The target is the Protein YjdM C-terminal domain-containing protein from bacteria.

Target sequence: MDTEEDDIIIKDAYGTVLANGDAVILVKDLKVKGSTVTLKKGTKIKNIRLTDDEAEIECNSDAVKGLVLRTEFVKKA

Starting minibinder: SEEEEIEYLERMVEAAFEAIERAGLSDEEKDYYYKLVWAALRAINPRAYERFYRRRIGYPQYGGEEEQQ

All structures and binding effects described here come from computation, and none has been measured.

Design 1 makes the binder substitutions F17->H/Y59->R/P60->V/E67->R. F17 rests on target G34, Y59 pairs its backbone with target K31 and lies against K31 and K33, and P60 sits on target L30 and F73. E67 has no stable contact. Predicted binding is weaker, so the starting design remains the running best. The variant cannot be placed reliably on the target, perhaps because several packing rings are replaced at once.

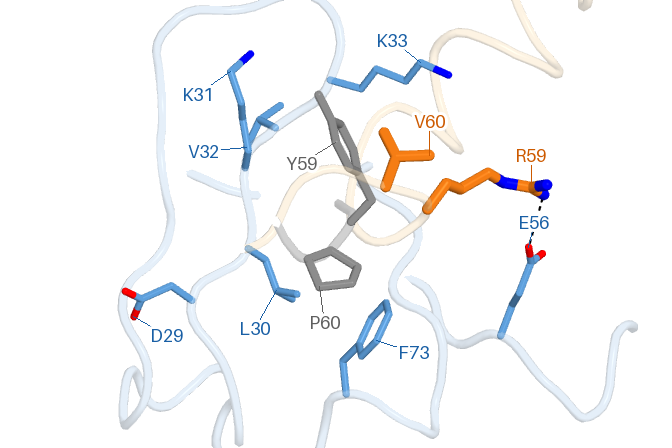
Y59->R/P60->V near target L30, K31, K33 and F73, with old side chains in gray, new ones in orange and target residues in blue. Each close-up shows one of several predicted models, with close polar atoms joined by dashes; the text counts only contacts that most of the models share.

Design 2 is E21->D/Y34->F/G58->A. E21, in the binder's first helix, forms a salt bridge with target K31. Y34, in the second helix, covers the target loop G34, S35 and T36, while G58, in the strand, pairs with the backbone of target V68. The combination outperforms the start in silico and becomes the running best. Those contacts persist, and A58 adds packing against target L30 and V32. Binder R55 also gains a salt bridge to target E58, and binder R56 meets target V64. The new methyl group plausibly fills a small hydrophobic space, though its contribution is not isolated.

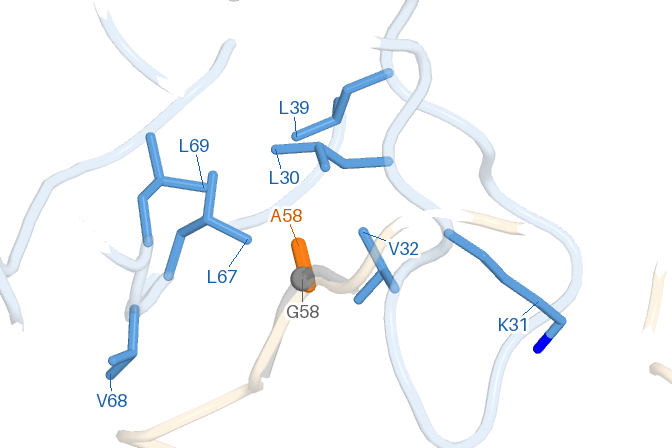
G58->A among target L30, V32 and V68.

Design 3 tries E14->L/D21->L/F34->L. E14 and D21 form salt bridges with target K33 and K31, respectively, and F34 covers target G34 to T36. This set is predicted to be strongly deleterious. No dependable bound arrangement emerges. Leucine can neither pair with a lysine's charge nor offer a flat ring to the loop, and either loss may matter.

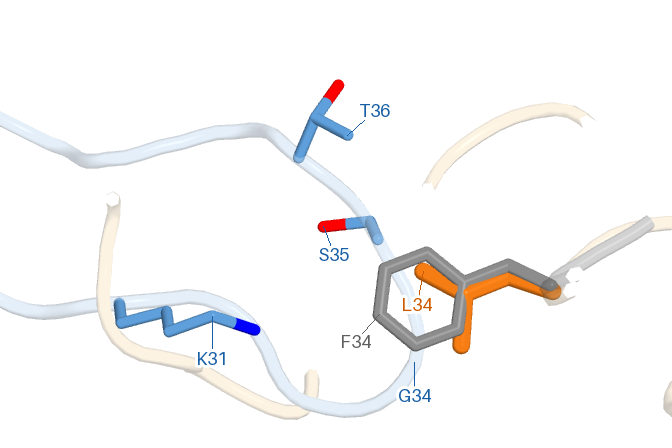
F34->L, overlaid on the earlier design's pose, beside target G34, S35 and T36.

Design 4 makes one substitution in the strand, I57->P. The isoleucine touches target V68 and shares a backbone hydrogen bond with target K33. Proline is superior by the score and is carried forward. It keeps the bond, which its carbonyl can accept, and packs against K33 instead of V68. Binder R55 gains a backbone bond to target G66, although binder E14 and Y59 loosen from target K33 and binder R56 leaves target V64. Proline's restricted backbone may hold the strand in a shape suited to pairing.

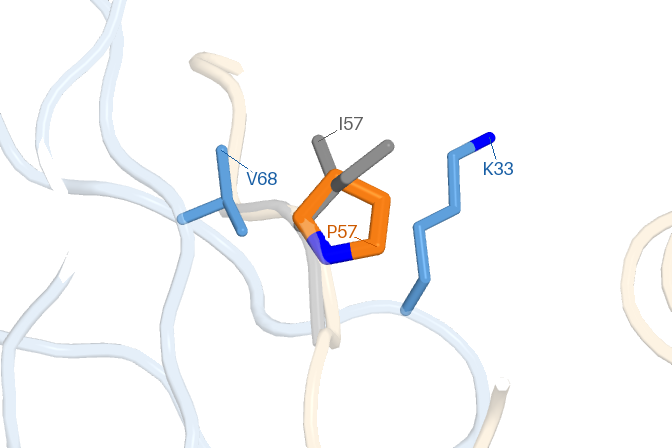
I57->P with target K33 and V68.

Design 5 introduces E14->D, shortening a glutamate that now only grazes target K33. Predicted binding is stronger, and D14 joins the running best. The aspartate forms a salt bridge with that lysine. Since the charge is unchanged, the gain probably comes from how the shorter, less flexible side chain presents it.

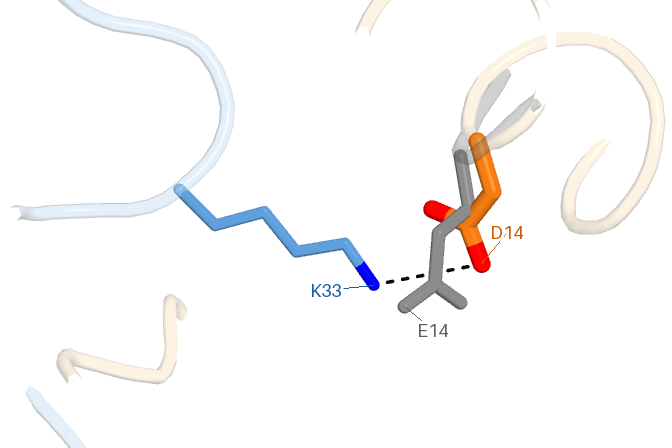
E14->D beside target K33.

Design 6 tests P57->A, replacing the ring that leans on target K33. It underperforms the running best in silico. Alanine retains the backbone bond but loses the packing, even as binder Y59 returns to that lysine. This suggests that proline contributes through its ring contact, its rigidity or both.

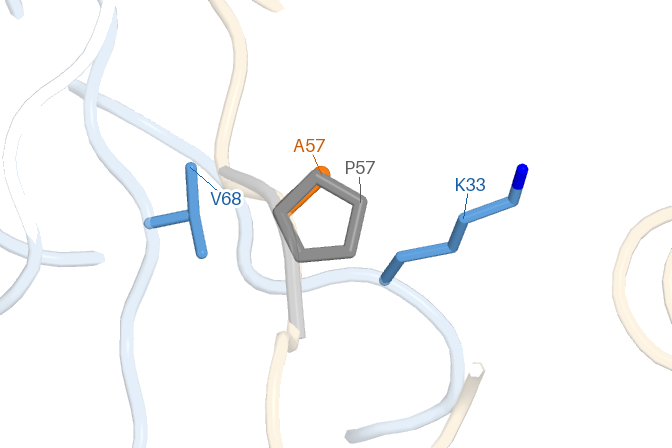
P57->A near target K33 and V68.

Design 7 combines D14->N/D31->V/F34->M/R56->L. D14 pairs with target K33, D31 brushes target T36, F34 covers the adjoining loop, and R56 bonds through its backbone to target G66 and V68. The result is far inferior by the score. N14 loses the salt bridge and M34 loses target T36, while V31 settles on T36 and L56 adds target V32, keeping its backbone bonds. The added hydrophobic contacts apparently cannot make up for what is removed.

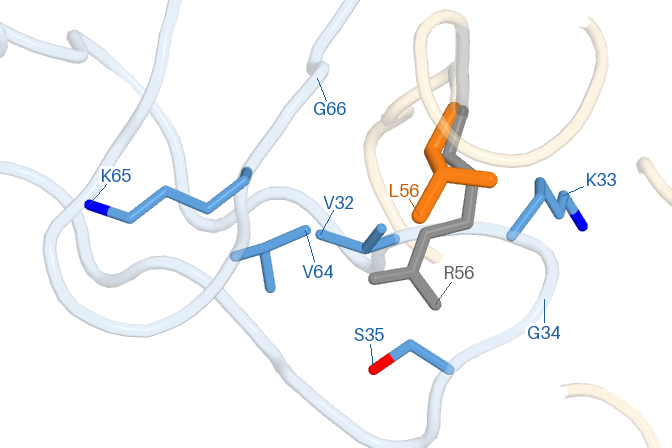
R56->L near target V32, K33 and G66.

Design 8 carries D14->E/D21->H/Y59->E/Q61->L. The aspartates pair with target K33 and K31, Y59 lies against target R70, and Q61 touches target K31. Predicted binding is much weaker. E14 still makes its salt bridge and L61 still touches K31, but H21 offers that lysine only packing. E59 keeps its backbone bond and loses R70, and binder R55 loses its bond to target G66. Removing the acid at 21 and the ring at 59 are plausible causes.

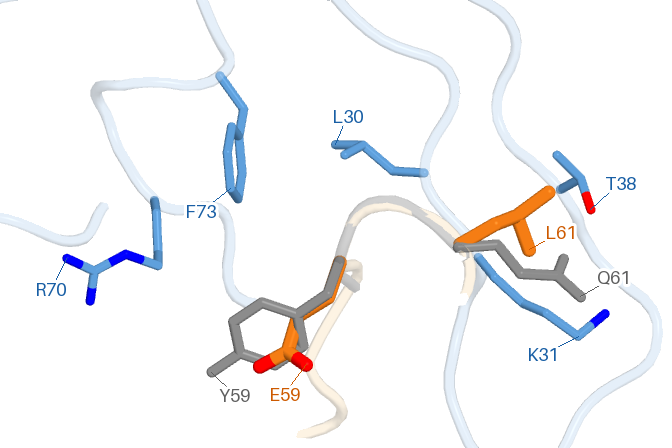
Y59->E/Q61->L with target K31, T38 and R70.

Design 9 is F34->Y/W38->F/P57->I/P60->F. F34 covers the target loop, W38 donates a hydrogen bond to the backbone of target G34, P57 contacts target K33, and P60 nestles against target K28, L30 and F73. In silico, this design underperforms by a wide margin. F38 has no side-chain donor and loses the bond, Y34 misses target T36, I57 shifts its packing to target V68, and F60 misses L30. The salt bridge from binder D21 also disappears, so the cost may be spread across the interface.

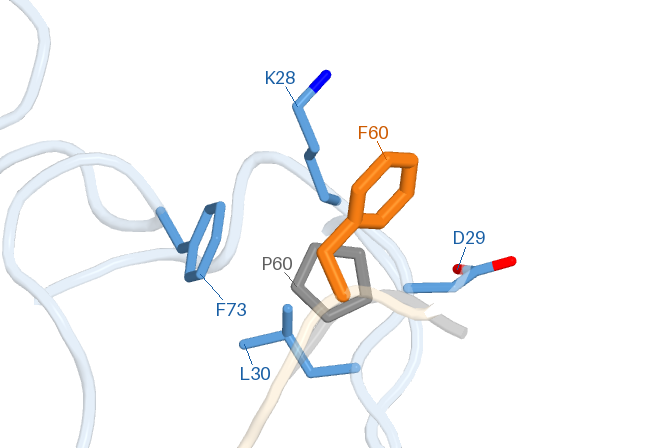
P60->F beside target K28, L30 and F73.

Design 10 applies D27->E/F34->Y/P57->A. D27 lightly touches target T36, F34 spans target G34 to T36, and P57 rests on target K33. The set is predicted to be deleterious. E27 remains peripheral, and Y34 adds a hydrogen bond to target K31. However, A57 loses its packing and binder A58 loses its backbone bond to target V68. P57->A was unfavorable alone and may account for this result too.

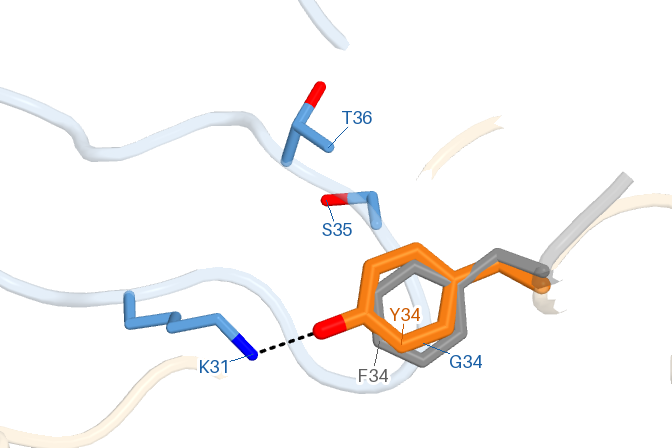
F34->Y near target K31, G34, S35 and T36.

Design 11 makes R55->Y, just before the binder's strand. The arginine forms salt bridges with target E56 and E58, bonds to the backbone of target G66 and lies on target V68. Predicted binding becomes far weaker. Tyrosine keeps the V68 contact and hydrogen bonds to E56, but the salt bridges and the G66 bond are gone. As a lone substitution, it is good evidence that this acidic patch favors a positive partner.

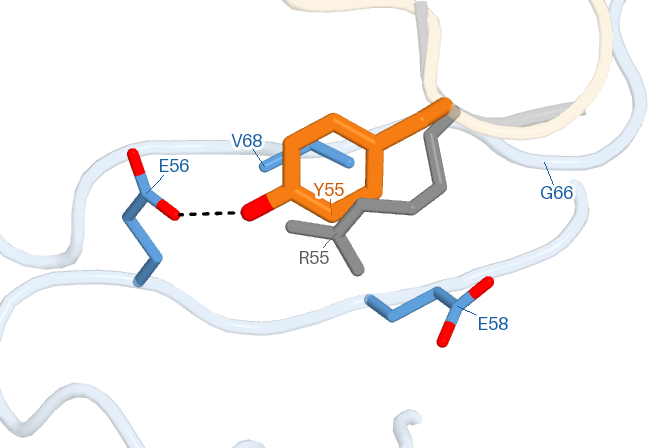
R55->Y with target E56, E58, G66 and V68.

Design 12 changes both helices with E10->K/K30->A. E10 has no lasting target contact, and K30 only skims target T36. The pair is predicted to be beneficial and enters the running best. A30 stays at the margin, K10 sits near the like charge of target K33, and binder R56 gains a hydrogen bond to the backbone of target K65. That bond may help, but the substituted residues' own contacts do not explain the gain.

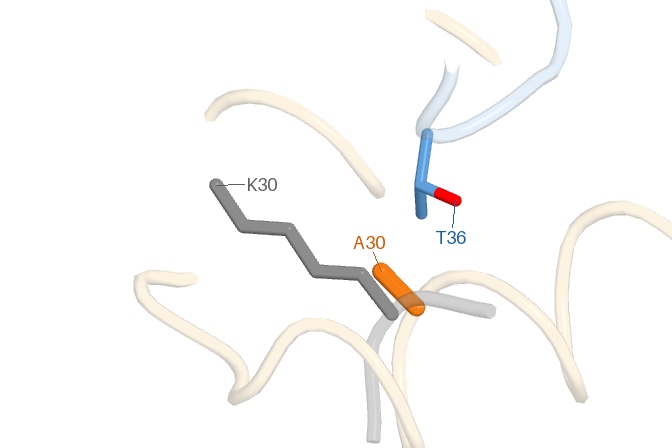
K30->A beside target T36.

Design 13 is D31->Q/A58->M. D31 grazes target T36, while A58 fits against target L30 and V32. By the score, the variant is greatly inferior. Q31 changes little, whereas M58 reaches further, adding target K31, L39, L67 and L69. Binder Y59 shifts from target R70 to K31 and K33. Methionine may crowd a space suited to a methyl group, so more contact need not mean a better fit.

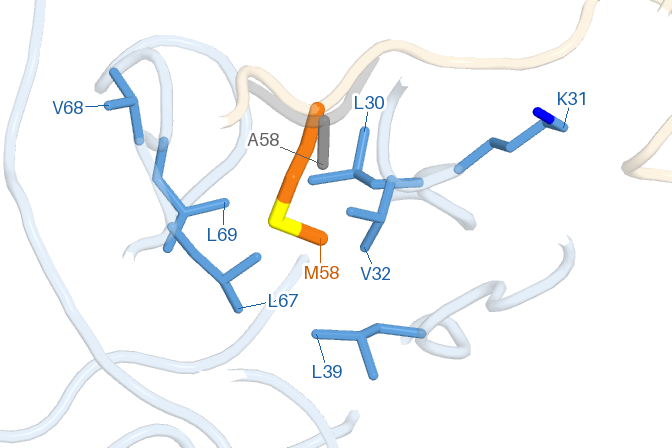
A58->M among target L30, V32, L39, L67 and L69.

Design 14 tests Q61->P in the loop after the strand, where glutamine makes glancing contact with target D29, K31 and T38. The substitution is predicted to be about neutral and is not kept. Proline packs against D29, while binder R55 loses its backbone bond to target G66, and the two effects may cancel.

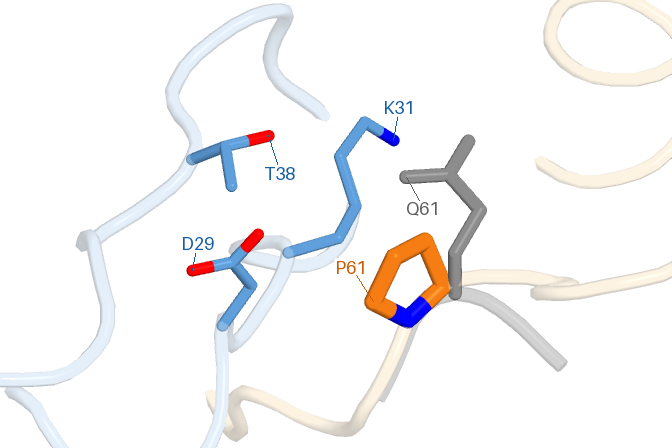
Q61->P near target D29, K31 and T38.

Design 15 brings together D14->H/R55->K/R56->V/Y59->A. D14 pairs with target K33, and R55 with target E56 and E58. R56 bonds to the target backbone at K65, G66 and V68, and Y59 leans on target R70. The design underperforms badly in silico. H14 disengages, K55 keeps the salt bridge to E58 but not E56, V56 trades the K65 bond for packing on K33, and A59 leaves R70. Backbone pairing survives, which points to the side-chain losses as the likely cost.

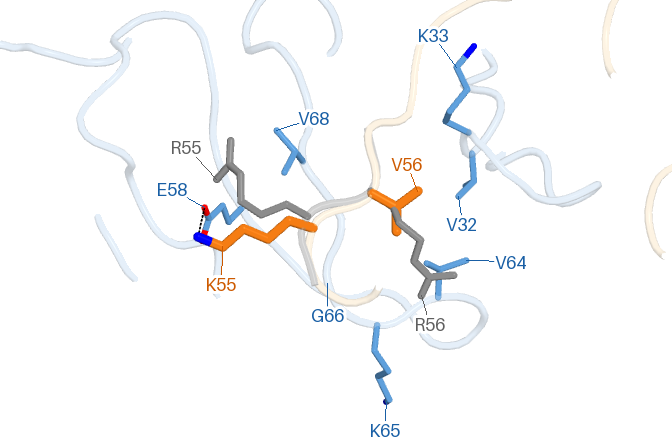
R55->K/R56->V with target K33, E58, K65, G66 and V68.

Design 16 tries R56->I/Y59->W/P60->Y. R56 reaches the backbone of target K65, Y59 contacts target R70, and P60 sits on target K28, L30 and F73. These substitutions are predicted to be highly deleterious. I56 touches target K33 but loses the K65 bond, W59 keeps only its backbone pairing, and Y60 finds no stable contact. As in design 9, a large ring seems to fit poorly at 60, though neither design tests it alone.

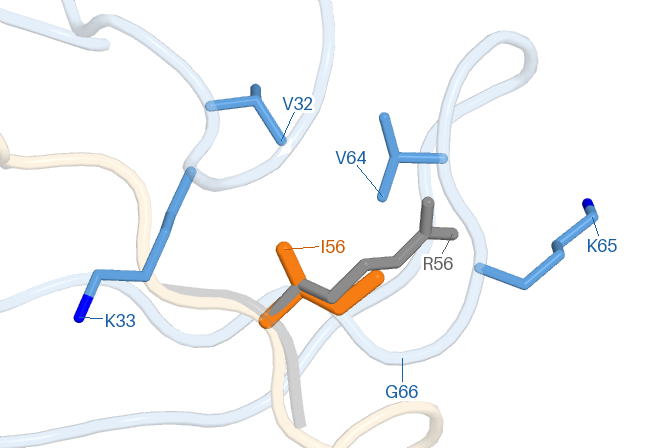
R56->I near target K33, K65 and G66.

Design 17 makes E18->D/Q61->P/E66->G/E67->A. None of these glutamates contacts the target consistently, and Q61 brushes target D29, K31 and T38. The design is superior by the score, and all four substitutions are carried forward. P61 only skims D29 and K31, and the other new residues make no stable contact. The contacts leave this gain unexplained, particularly as Q61->P was about neutral alone.

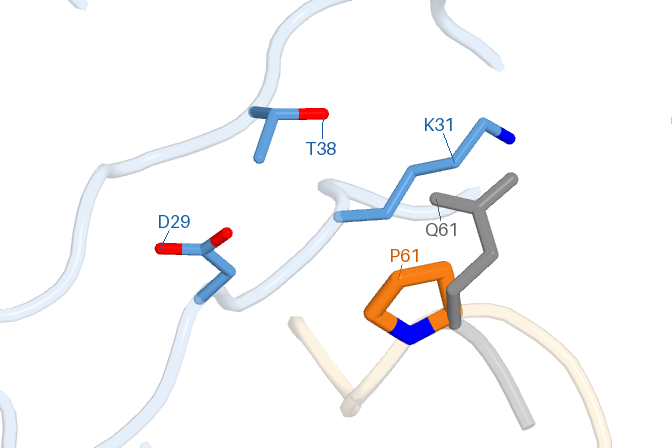
Q61->P beside target D29, K31 and T38.

Design 18 is P57->L, at the proline that lies against target K33. Predicted binding is weaker than for the running best. Leucine keeps the backbone bond but packs on target V68, as isoleucine did, and binder Y59 moves from target R70 to K33. Alanine, isoleucine and leucine all trail proline, suggesting that its particular shape matters more than hydrophobic bulk.

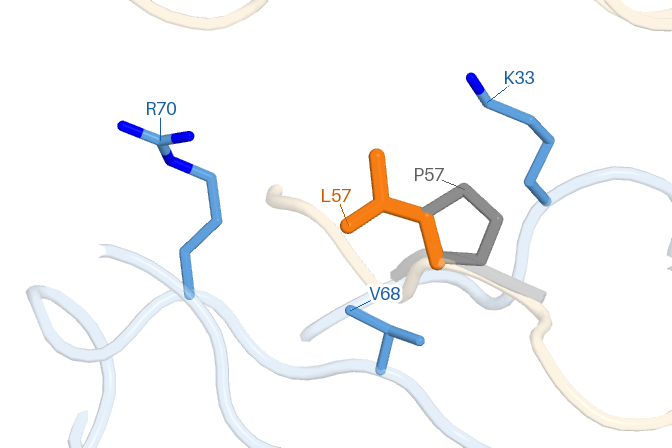
P57->L with target K33, V68 and R70.

The overall best is design 17, which is far superior to the start by the score and has a confidently predicted interface. It carries E10->K/E14->D/E18->D/E21->D/K30->A/Y34->F/I57->P/G58->A/Q61->P/E66->G/E67->A.

Final sequence: SEEEEIEYLKRMVDAAFDAIDRAGLSDEEADYYFKLVWAALRAINPRAYERFYRRRPAYPPYGGEGAQQ

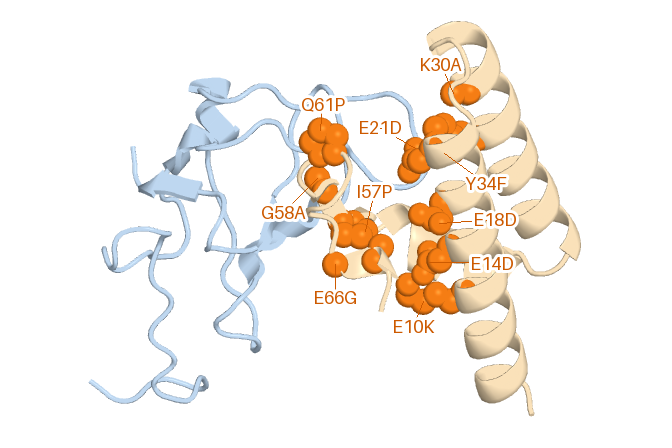
The whole final complex, with the target in pale blue, the binder in pale orange and side chains that differ from the start as orange spheres.

The predictions favor a binder whose strand, residues 56 to 59, pairs with the target backbone at G66 and V68 on one side and K31 and K33 on the other. Single substitutions give the clearest support to arginine at binder position 55, facing target E56 and E58, and to proline at 57 and aspartate at 14, both facing target K33.

The other preferences rest on combined substitutions and are less certain. Along the binder's strand and just beyond it, they are arginine at 56 for the backbone of target K65, a small alanine at 58 for target L30 and V32, tyrosine at 59 for target R70, and a compact proline at 60 for target L30 and F73. From the helices, they are an acid at 21 for target K31, phenylalanines at 17 and 34 over the target loop from K33 to T36, and tryptophan at 38 as a hydrogen bond donor to target G34.

The predictions argue against removing the binder's paired charges, replacing P57, giving up the aromatic contacts with the target loop, or putting bulky side chains at binder positions 58 and 60.